# Redesigning a nanobody against a Streptomyces secreted protein

Our target was a secreted protein or lipoprotein from Streptomyces, possibly one domain of it: MATAEVLAAYRQYLAEVTKAYARASTEGTDIEKYSSGAALATVQSETKAMNKAGQVTTGKPGSTPEVTAISLDRTVPKATITDCMDVSRWTLVDGATRKEVGLPTERLTRYVDVISVEKWRKQWIVIEEKPQERTC

Our starting nanobody, numbered sequentially along its chain, was this: QVQLVESGGGLVQAGGSLRLSCAASGSTDNIRIMGWYRQAPGKQREVVATSTSDGSTNYADSVKGRFTISRDNDKNTVDLQMNNLKPEDTADYYCRALGVESPILKYEYWGQGTQVTVSS

Here is the predicted structure of the unmutated complex.
């Protein structure tokens, strides 16, 4: 039940991130409903940089999330999600021409992220996203 | 682009110490994780220790208490102090950096490696 709510909120967060990156802006998204802290700050900073570069994304990430820790006996409930991200179909294009931006061979297309989530009032929100040293 | 250059490998007797150093150059602003990996002959490459730019560290169980990773974000270096070395620590040691520009743009870089041989 709580695990399902955590995963549902994370999926909404990813959907809002995907929208924000597709337009290089968080305006008109619900990203602030599903995130705060370092996670929100990162999306805001990255979309601003993409906007300045005239670039947007196309496609969307693959995601295989699992709740790997949950602590409900706290004033602020917390959970940890471990996700195997697949970004092979989530690419960068020039906003004007829609031509793909060449991406270097060093790019990782599958990687593990660890996501910190907290329940504020009645809503699970993403607080922080930490890349991991291992791949998947 | 990021280039990684390792130094400090060599031959040492069991119980001895070595310090490995890795320097990153090039487009280093987005390096989030630096670490050391090793590969013994006939085995898969394994993580030894990692250091995240926020100061977090992680160690393989086999090296806890003997190895210490330290990172200098200003110099973009990561060092591995290896104490109480055992013959089982014999391997090629590789520096790795994970660069993160965005969720869509993550990169890994590897050094060429440095050999550590621990004689019994």
């Amino acid at each position: 039940m709580a695990t399902a709510e955590v995963l549902a909120a994370y999926r909404q967060y990813l959907a809002e991130v995907t929208k924000a990156y597709a337009r290089a802006s968080t305006e008109g998204t619900d990203i602030e409903k599903y995130s705060s802290g370092a996670a929100l700050a990162t999306v805001q900073s990255e979309t601003k940089a993409m906007n300045k570069a005239g670039q947007v994304t196309t496609g969307k990430p693959g995601s295989t999330p699992e709740v790997t820790a949950i602590s409900l006996d706290r004033t602020v409930p917390k959970a940890t999600i471990t996700d195997c991200m697949d970004v092979s179909r989530w690419t960068l294009v020039d906003g004007a021409t829609r031509k793909e931006v060449g991406l270097p061979t060093e790019r990782l297309t599958r990687y593990v992220d660890v996501i910190s989530v907290e329940k504020w009032r009645k809503q699970w929100i993403v607080i922080e996203e930490k890349p991991q040293e291992r791949t998947c | 682009q990021v280039q990684l250059v390792e130094s400090g490998g060599g031959l040492v007797q069991a119980g001895g110490s070595l310090r490995l150093s890795c320097a990153a150059s090039g487009s280093t602003d987005n390096i989030r994780i630096m670490g050391w990996y090793r590969q013994a002959p006939g085995k898969q490459r394994e993580v030894v220790a990692t250091s995240t730019s926020d100061g977090s560290t992680n160690y393989a169980d086999s090296v806890k208490g003997r190895f210490t990773i330290s990172r200098d974000n200003d110099k973009n270096t990561v060092d591995l102090q290896m104490n109480n070395l055992k013959p089982e620590d014999t391997a090629d040691y590789y520096c790795r950096a994970l660069g993160v520009e965005s969720p869509i743009l993550k990169y890994e870089y590897w050094g060429q490696g440095t050999q550590v041989t621990v004689s019994s």

Let's begin with the site. The binder's CDR3 lay along the target loop from Leu103 to Leu108, pairing backbone with backbone, and reached the target's Tyr21, Trp90 and Tyr111. All three CDRs met a second stretch of the target, Pro131 to Glu133. Every structure and binding effect I describe was predicted by computation, not measured. Each mutant was built on, and compared with, the best design so far, which I'll call the working design.

## I104L

We start in CDR3 with I104L, and predicted affinity was lower. The binder's Ile104 had rested against the target's strand residues Thr57, Trp90 and Thr91, with a backbone hydrogen bond to Arg107. Leucine is the same size but branches farther from the backbone, so shape may have mattered. The mutant could not be placed reliably, however, and isoleucine stayed.

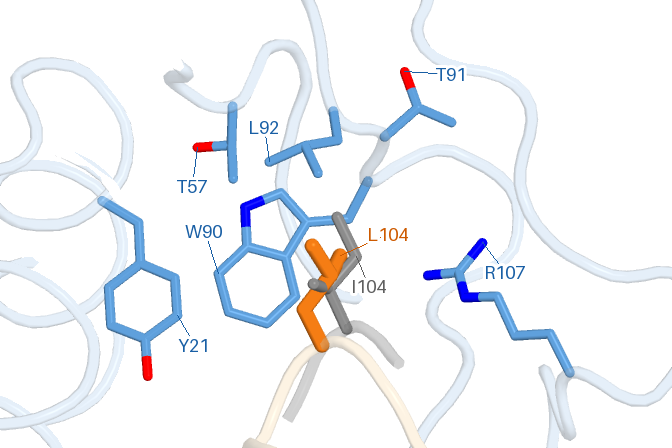
I104L beside the target's Thr57, Trp90 and Thr91, with the old side chain gray, the new one orange and target residues blue. Dashes in these pictures mark polar contacts in a single prediction; the discussion ignores those that don't recur across predictions.

## E108P+Y109S

Two replacements at the end of CDR3, E108P+Y109S, lowered predicted affinity. The binder's Glu108 had paired its backbone with the target's Glu106, against which Tyr109 also lay. Proline has no amide hydrogen to donate, and serine offers little packing surface. Either could have hurt, but they came together and gave no dependable complex. Neither was kept.

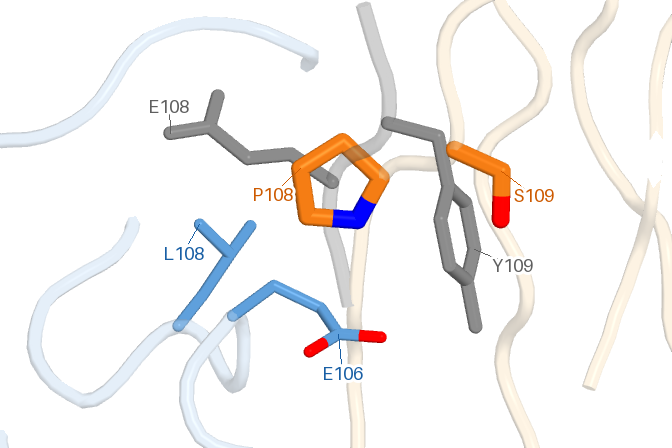
E108P+Y109S with the target's Glu106 and Leu108.

## I33P

With I33P in CDR1, predicted affinity was lower again. The binder's Ile33 had touched the target's Gln132, whereas the mutant's placement was uncertain. Proline may have cost that contact or distorted the loop, and we stayed with the starting sequence.

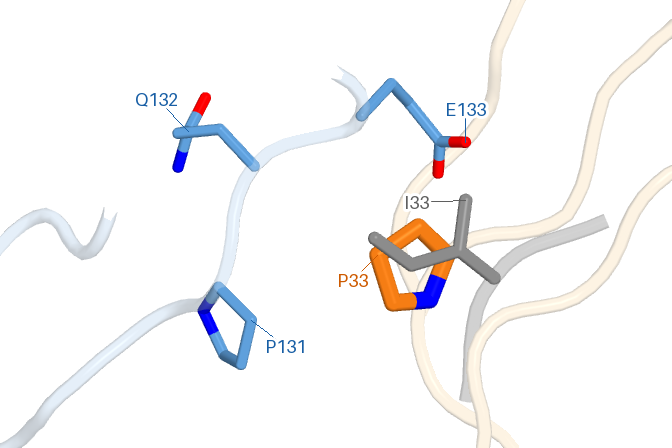
I33P near the target's Pro131, Gln132 and Glu133.

## P103H

Back in CDR3, P103H gave higher predicted affinity. Proline had sat against the target's Tyr21 and Trp90, with a backbone hydrogen bond to Tyr111. Histidine kept all that, added packing against Val17 and Glu129, and formed hydrogen bonds to Tyr13, Tyr21, Glu46 and Glu129. Elsewhere, the binder's Thr50 lost touch with the target's Glu133.

My reading is that proline had left room between the target's helices and strands, which a larger side chain could use. This became the working design.

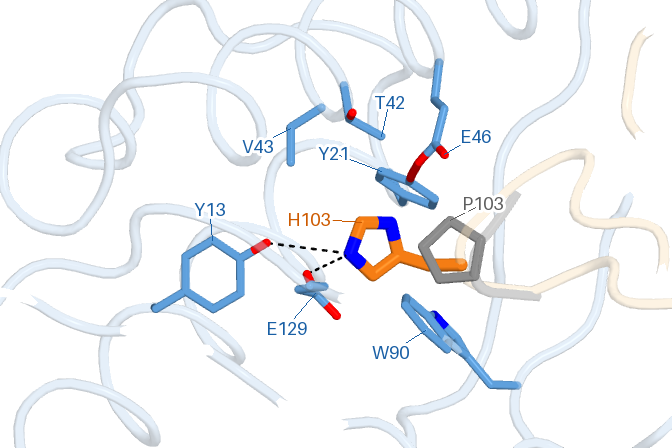
P103H among the target's Tyr13, Tyr21, Glu46, Trp90 and Glu129.

## I104L beside His103

I104L came up again, now next to the binder's His103, and predicted affinity was essentially unchanged. Both side chains lay against the target's Trp90, Thr91 and Leu92, and the backbone bond to Arg107 held. The binder's Thr50 also regained its contact.

Notice that the same replacement had been costly earlier. Perhaps histidine anchored the loop well enough to tolerate a differently shaped neighbor. The working design retained Ile104.

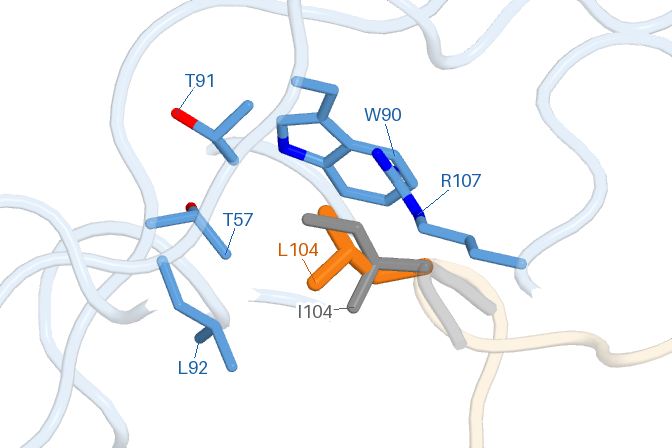
I104L with the target's Trp90, Thr91, Leu92 and Arg107.

## L105P+K106S

Predicted affinity was far lower for the CDR3 pair L105P+K106S. The binder's Leu105 had nestled against the target's Leu92 and Leu103. Lys106 had done three jobs on the target: backbone pairing with Leu108, packing against Tyr111 and a salt bridge to Asp113.

No trustworthy arrangement emerged for the mutant. Proline may have bent the paired backbone, and serine is too short to reach as lysine did, but we cannot divide the blame. Both were discarded.

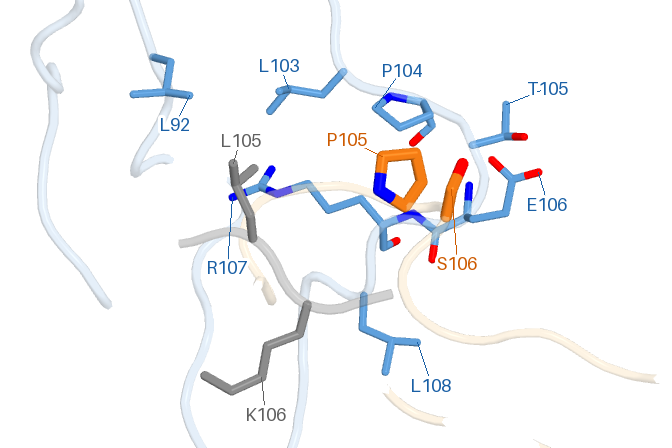
L105P+K106S laid onto the earlier design's pose, beside the target's Leu92 and Leu103 through Leu108.

## R32Y

The CDR1 replacement R32Y raised predicted affinity and was carried forward. Arginine and tyrosine both leaned on the target's Pro131, but a flat aromatic face often fits a proline ring well, which may explain the gain.

Other contacts shifted too. The binder's Ile33 and Thr50 picked up the target's Glu133, while Lys106 gained the target's Pro131 and gave up its salt bridge to Asp113. That bridge was apparently dispensable.

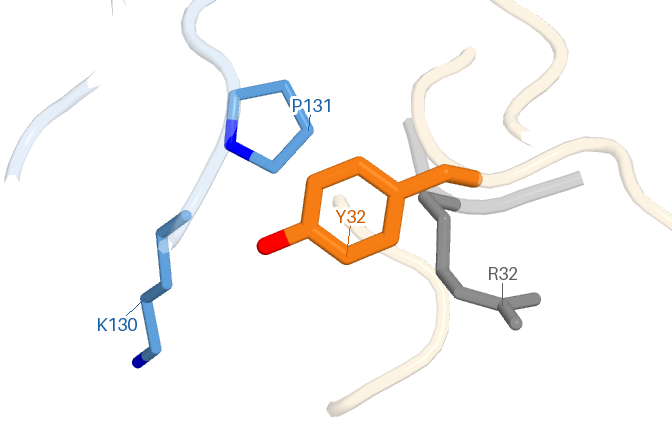
R32Y beside the target's Lys130 and Pro131.

## T50V+L105Y

Together, T50V+L105Y, in CDR2 and CDR3, left predicted affinity about where it was. Valine met the target's Glu133, as the similarly sized threonine had. Tyr105 kept the target's Leu103 but exchanged Leu92 for Pro104 and Arg107, the very residues that the binder's Tyr107 let go. Contacts seem to have been redistributed with little net gain, and neither replacement was adopted.

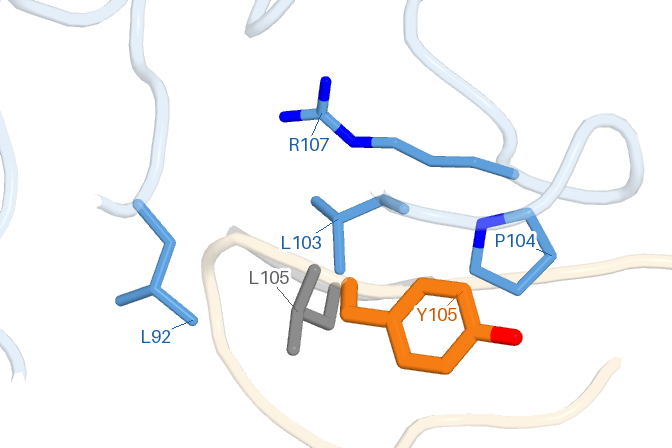
L105Y with the target's Leu92, Leu103, Pro104 and Arg107.

## E101Q

E101Q, in CDR3, made no appreciable difference to predicted affinity. You might expect a benefit from removing a negative charge near the target's Glu46. But glutamate and glutamine each only grazed that residue, so there was probably little repulsion to relieve. Glu101 remained.

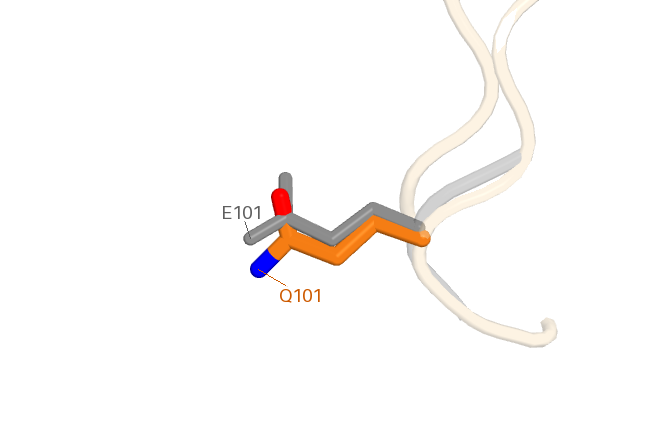
E101Q, with no target residue close enough to be drawn.

## Y32G

When Y32G removed that CDR1 side chain, predicted affinity fell. Tyrosine had covered the target's Pro131, and glycine made no lasting contact. Set beside arginine and tyrosine, this suggests that the position rewarded packing surface, although glycine may also have loosened the loop. We kept Tyr32.

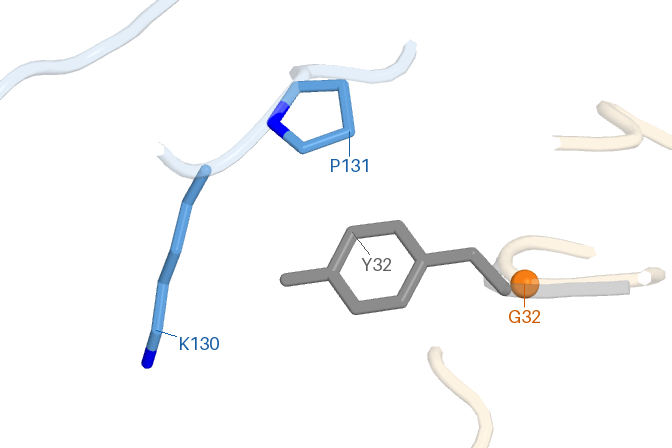
Y32G near the target's Lys130 and Pro131.

## Y107K

Predicted affinity held roughly steady with Y107K in CDR3. Tyrosine had lain across the target's Pro104, Glu106 and Arg107, and lysine retained the first two. Meanwhile, the binder's Leu105 moved from the target's Leu103 to Pro104 and Arg107. Lysine's long hydrocarbon stem and this adjustment may have made up for the ring. Tyr107 stayed in the working design.

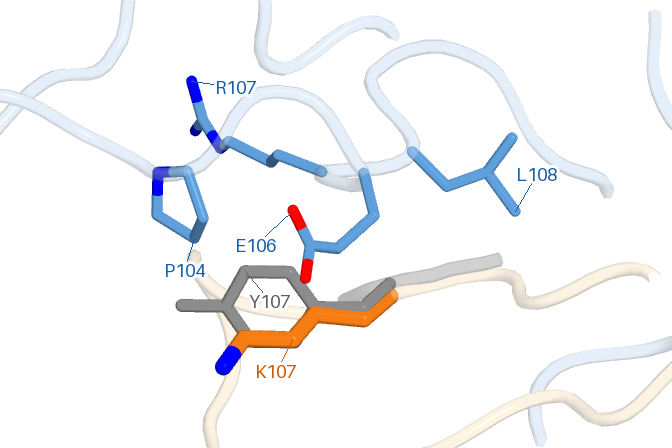
Y107K alongside the target's Pro104, Glu106 and Arg107.

## T50Y

In CDR2, T50Y brought higher predicted affinity and entered the working design. Both threonine and tyrosine touched the target's Glu133, and the only other change was that the binder's Ile33 lost the target's Gln132. So the contacts alone don't explain the result. A broad ring may have covered Glu133 more fully than either threonine or valine could.

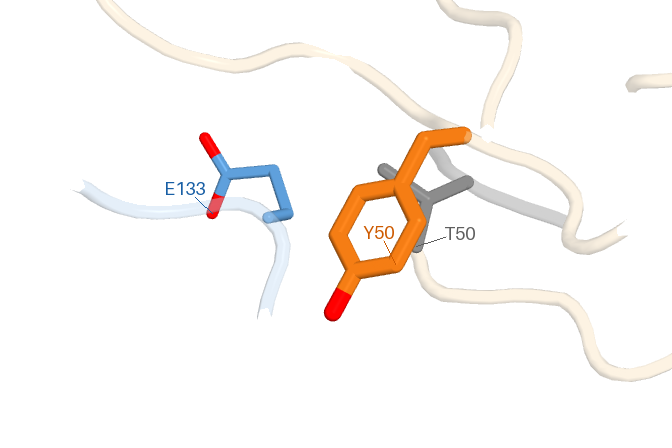
T50Y beside the target's Glu133.

## E101Q with Tyr50 present

Repeated on this new working design, E101Q again left predicted affinity about the same. Either side chain merely brushed the target's Glu46, so the CDR2 replacement had apparently changed little here. Glutamate was retained.

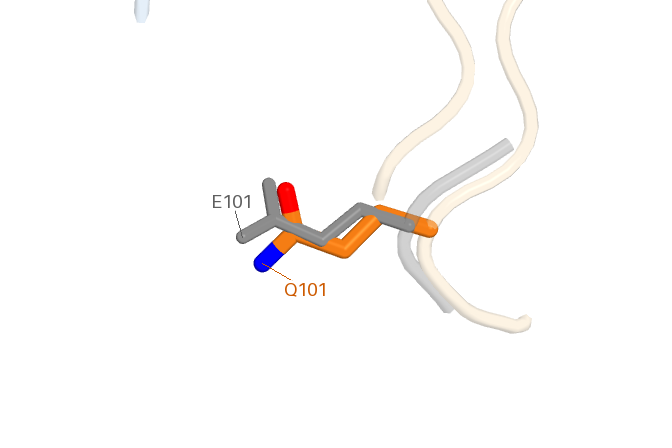
E101Q, with no target residue within drawing distance.

## L98H

The CDR3 mutant L98H had lower predicted affinity. Leucine had only skimmed the target's Leu108 and Gln132, while histidine settled against Leu108. But look at the neighbors. The binder's Arg96 lost its hydrogen bond to the backbone of the target's Glu133 and simply rested against that residue. The binder's Lys106 recovered the Asp113 salt bridge but lost a hydrogen bond to Tyr111 and its contact with Pro131.

The polar ring probably disturbed more than it contributed, and Leu98 stayed.

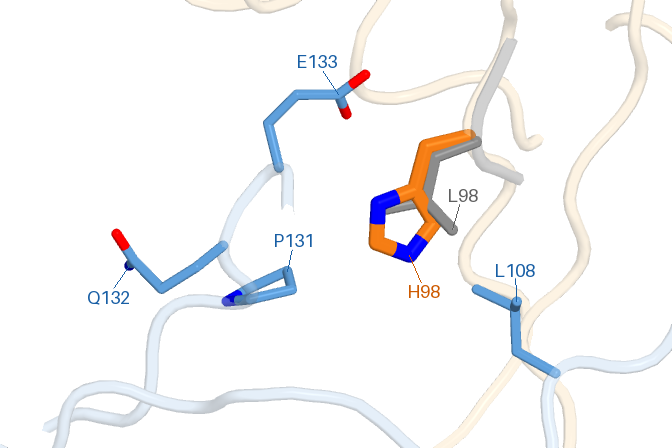
L98H with the target's Leu108, Pro131, Gln132 and Glu133.

## Y107F

Taking away a CDR3 hydroxyl with Y107F produced no real change in predicted affinity. Phenylalanine met the target's Pro104, Glu106 and Arg107 just as tyrosine had. Given the lysine result, neither the hydroxyl nor the ring seemed essential. The working design was left as it was.

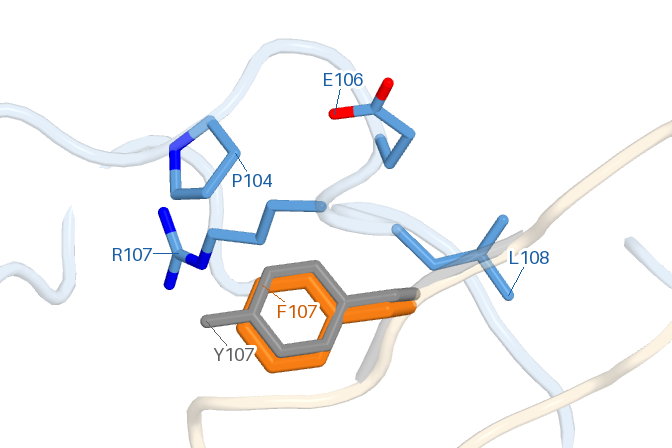
Y107F next to the target's Pro104, Glu106 and Arg107.

## E101Q+H103M

For the CDR3 combination E101Q+H103M, predicted affinity was higher, and both replacements were kept. His103 had been hydrogen-bonded to the target's Tyr21, Glu46 and Glu129. Methionine gave up those bonds and reached Tyr13, Leu14 and Met85, while preserving the packing against Trp90 and Glu129 and the backbone bond to Tyr111. A flexible, nonpolar chain plausibly suited this largely hydrophobic pocket.

Gln101 now lay against the target's Glu46 and hydrogen-bonded to it. The binder's Tyr32, Val47 and Leu98 gained contacts with the target's Lys130, Glu133 and Leu108, respectively, although Arg96 lost its bond to the Glu133 backbone.

E101Q alone had been neutral, so the gain appears to have required methionine. But methionine was never tried alone, and glutamine may have helped by taking over Glu46 from histidine.

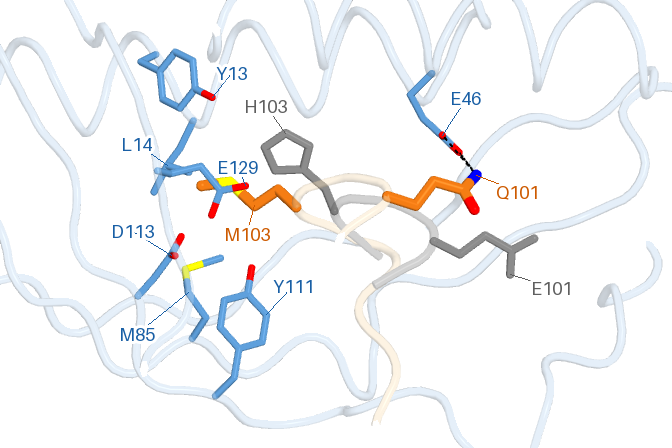
E101Q+H103M among the target's Tyr13, Leu14, Glu46, Met85 and Glu129.

## K106L

With K106L in CDR3, predicted affinity stayed level. Leucine preserved the backbone pairing with the target's Leu108 and the packing against Tyr111 and Pro131. It lacked lysine's hydrogen bond to Tyr111 and its salt bridge, by now with Glu129, and a few packing contacts disappeared too. I infer that backbone and hydrocarbon mattered more here than charge. Lys106 was retained.

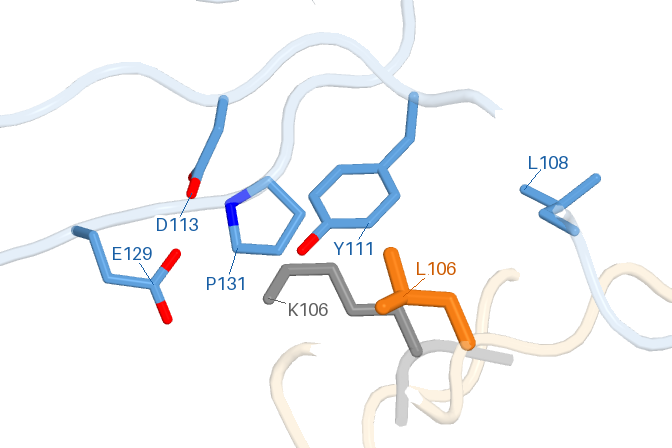
K106L with the target's Leu108, Tyr111, Glu129 and Pro131.

## R32Y+T50Y+E101Q+P103M

The best design carried these four replacements relative to the start, with far higher predicted affinity and a confidently modelled interface. Here is its sequence: QVQLVESGGGLVQAGGSLRLSCAASGSTDNIYIMGWYRQAPGKQREVVAYSTSDGSTNYADSVKGRFTISRDNDKNTVDLQMNNLKPEDTADYYCRALGVQSMILKYEYWGQGTQVTVSS

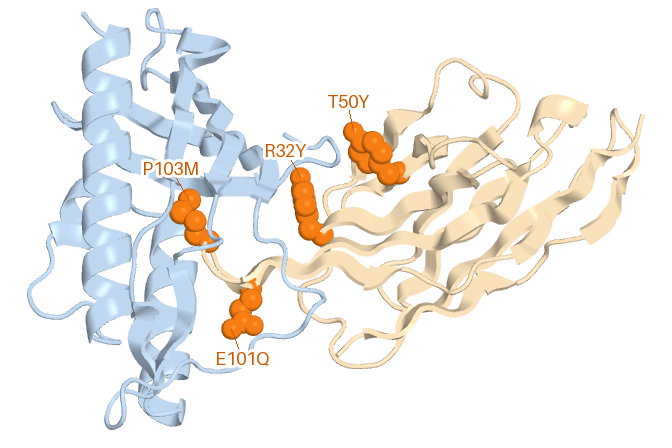
The whole final complex, with the target pale blue, the binder pale orange and the side chains that differ from the start as orange spheres.

So what did this target want from a binder? The predictions favored a side chain at binder position 103 that reached well into the pocket by the target's Tyr13 and Trp90. Histidine surpassed proline, and methionine did better still when accompanied by Gln101, whose amide met the target's Glu46. They also favored tyrosines at binder positions 32 and 50, against the target's Pro131 and Glu133.

Binder residues 104 to 109 carried much of the remaining interface, through hydrophobic packing at 104 and 105 and backbone pairing at 106 and 108. There was some freedom here: leucine served at 106, and lysine or phenylalanine at 107, while isoleucine was the safer choice at 104.

The predictions argued against glycine at binder position 32, proline at 33 and histidine at 98. They also disfavored both combinations of proline and serine along CDR3, so I would preserve that backbone pairing and keep side chains there long enough to lie against the target.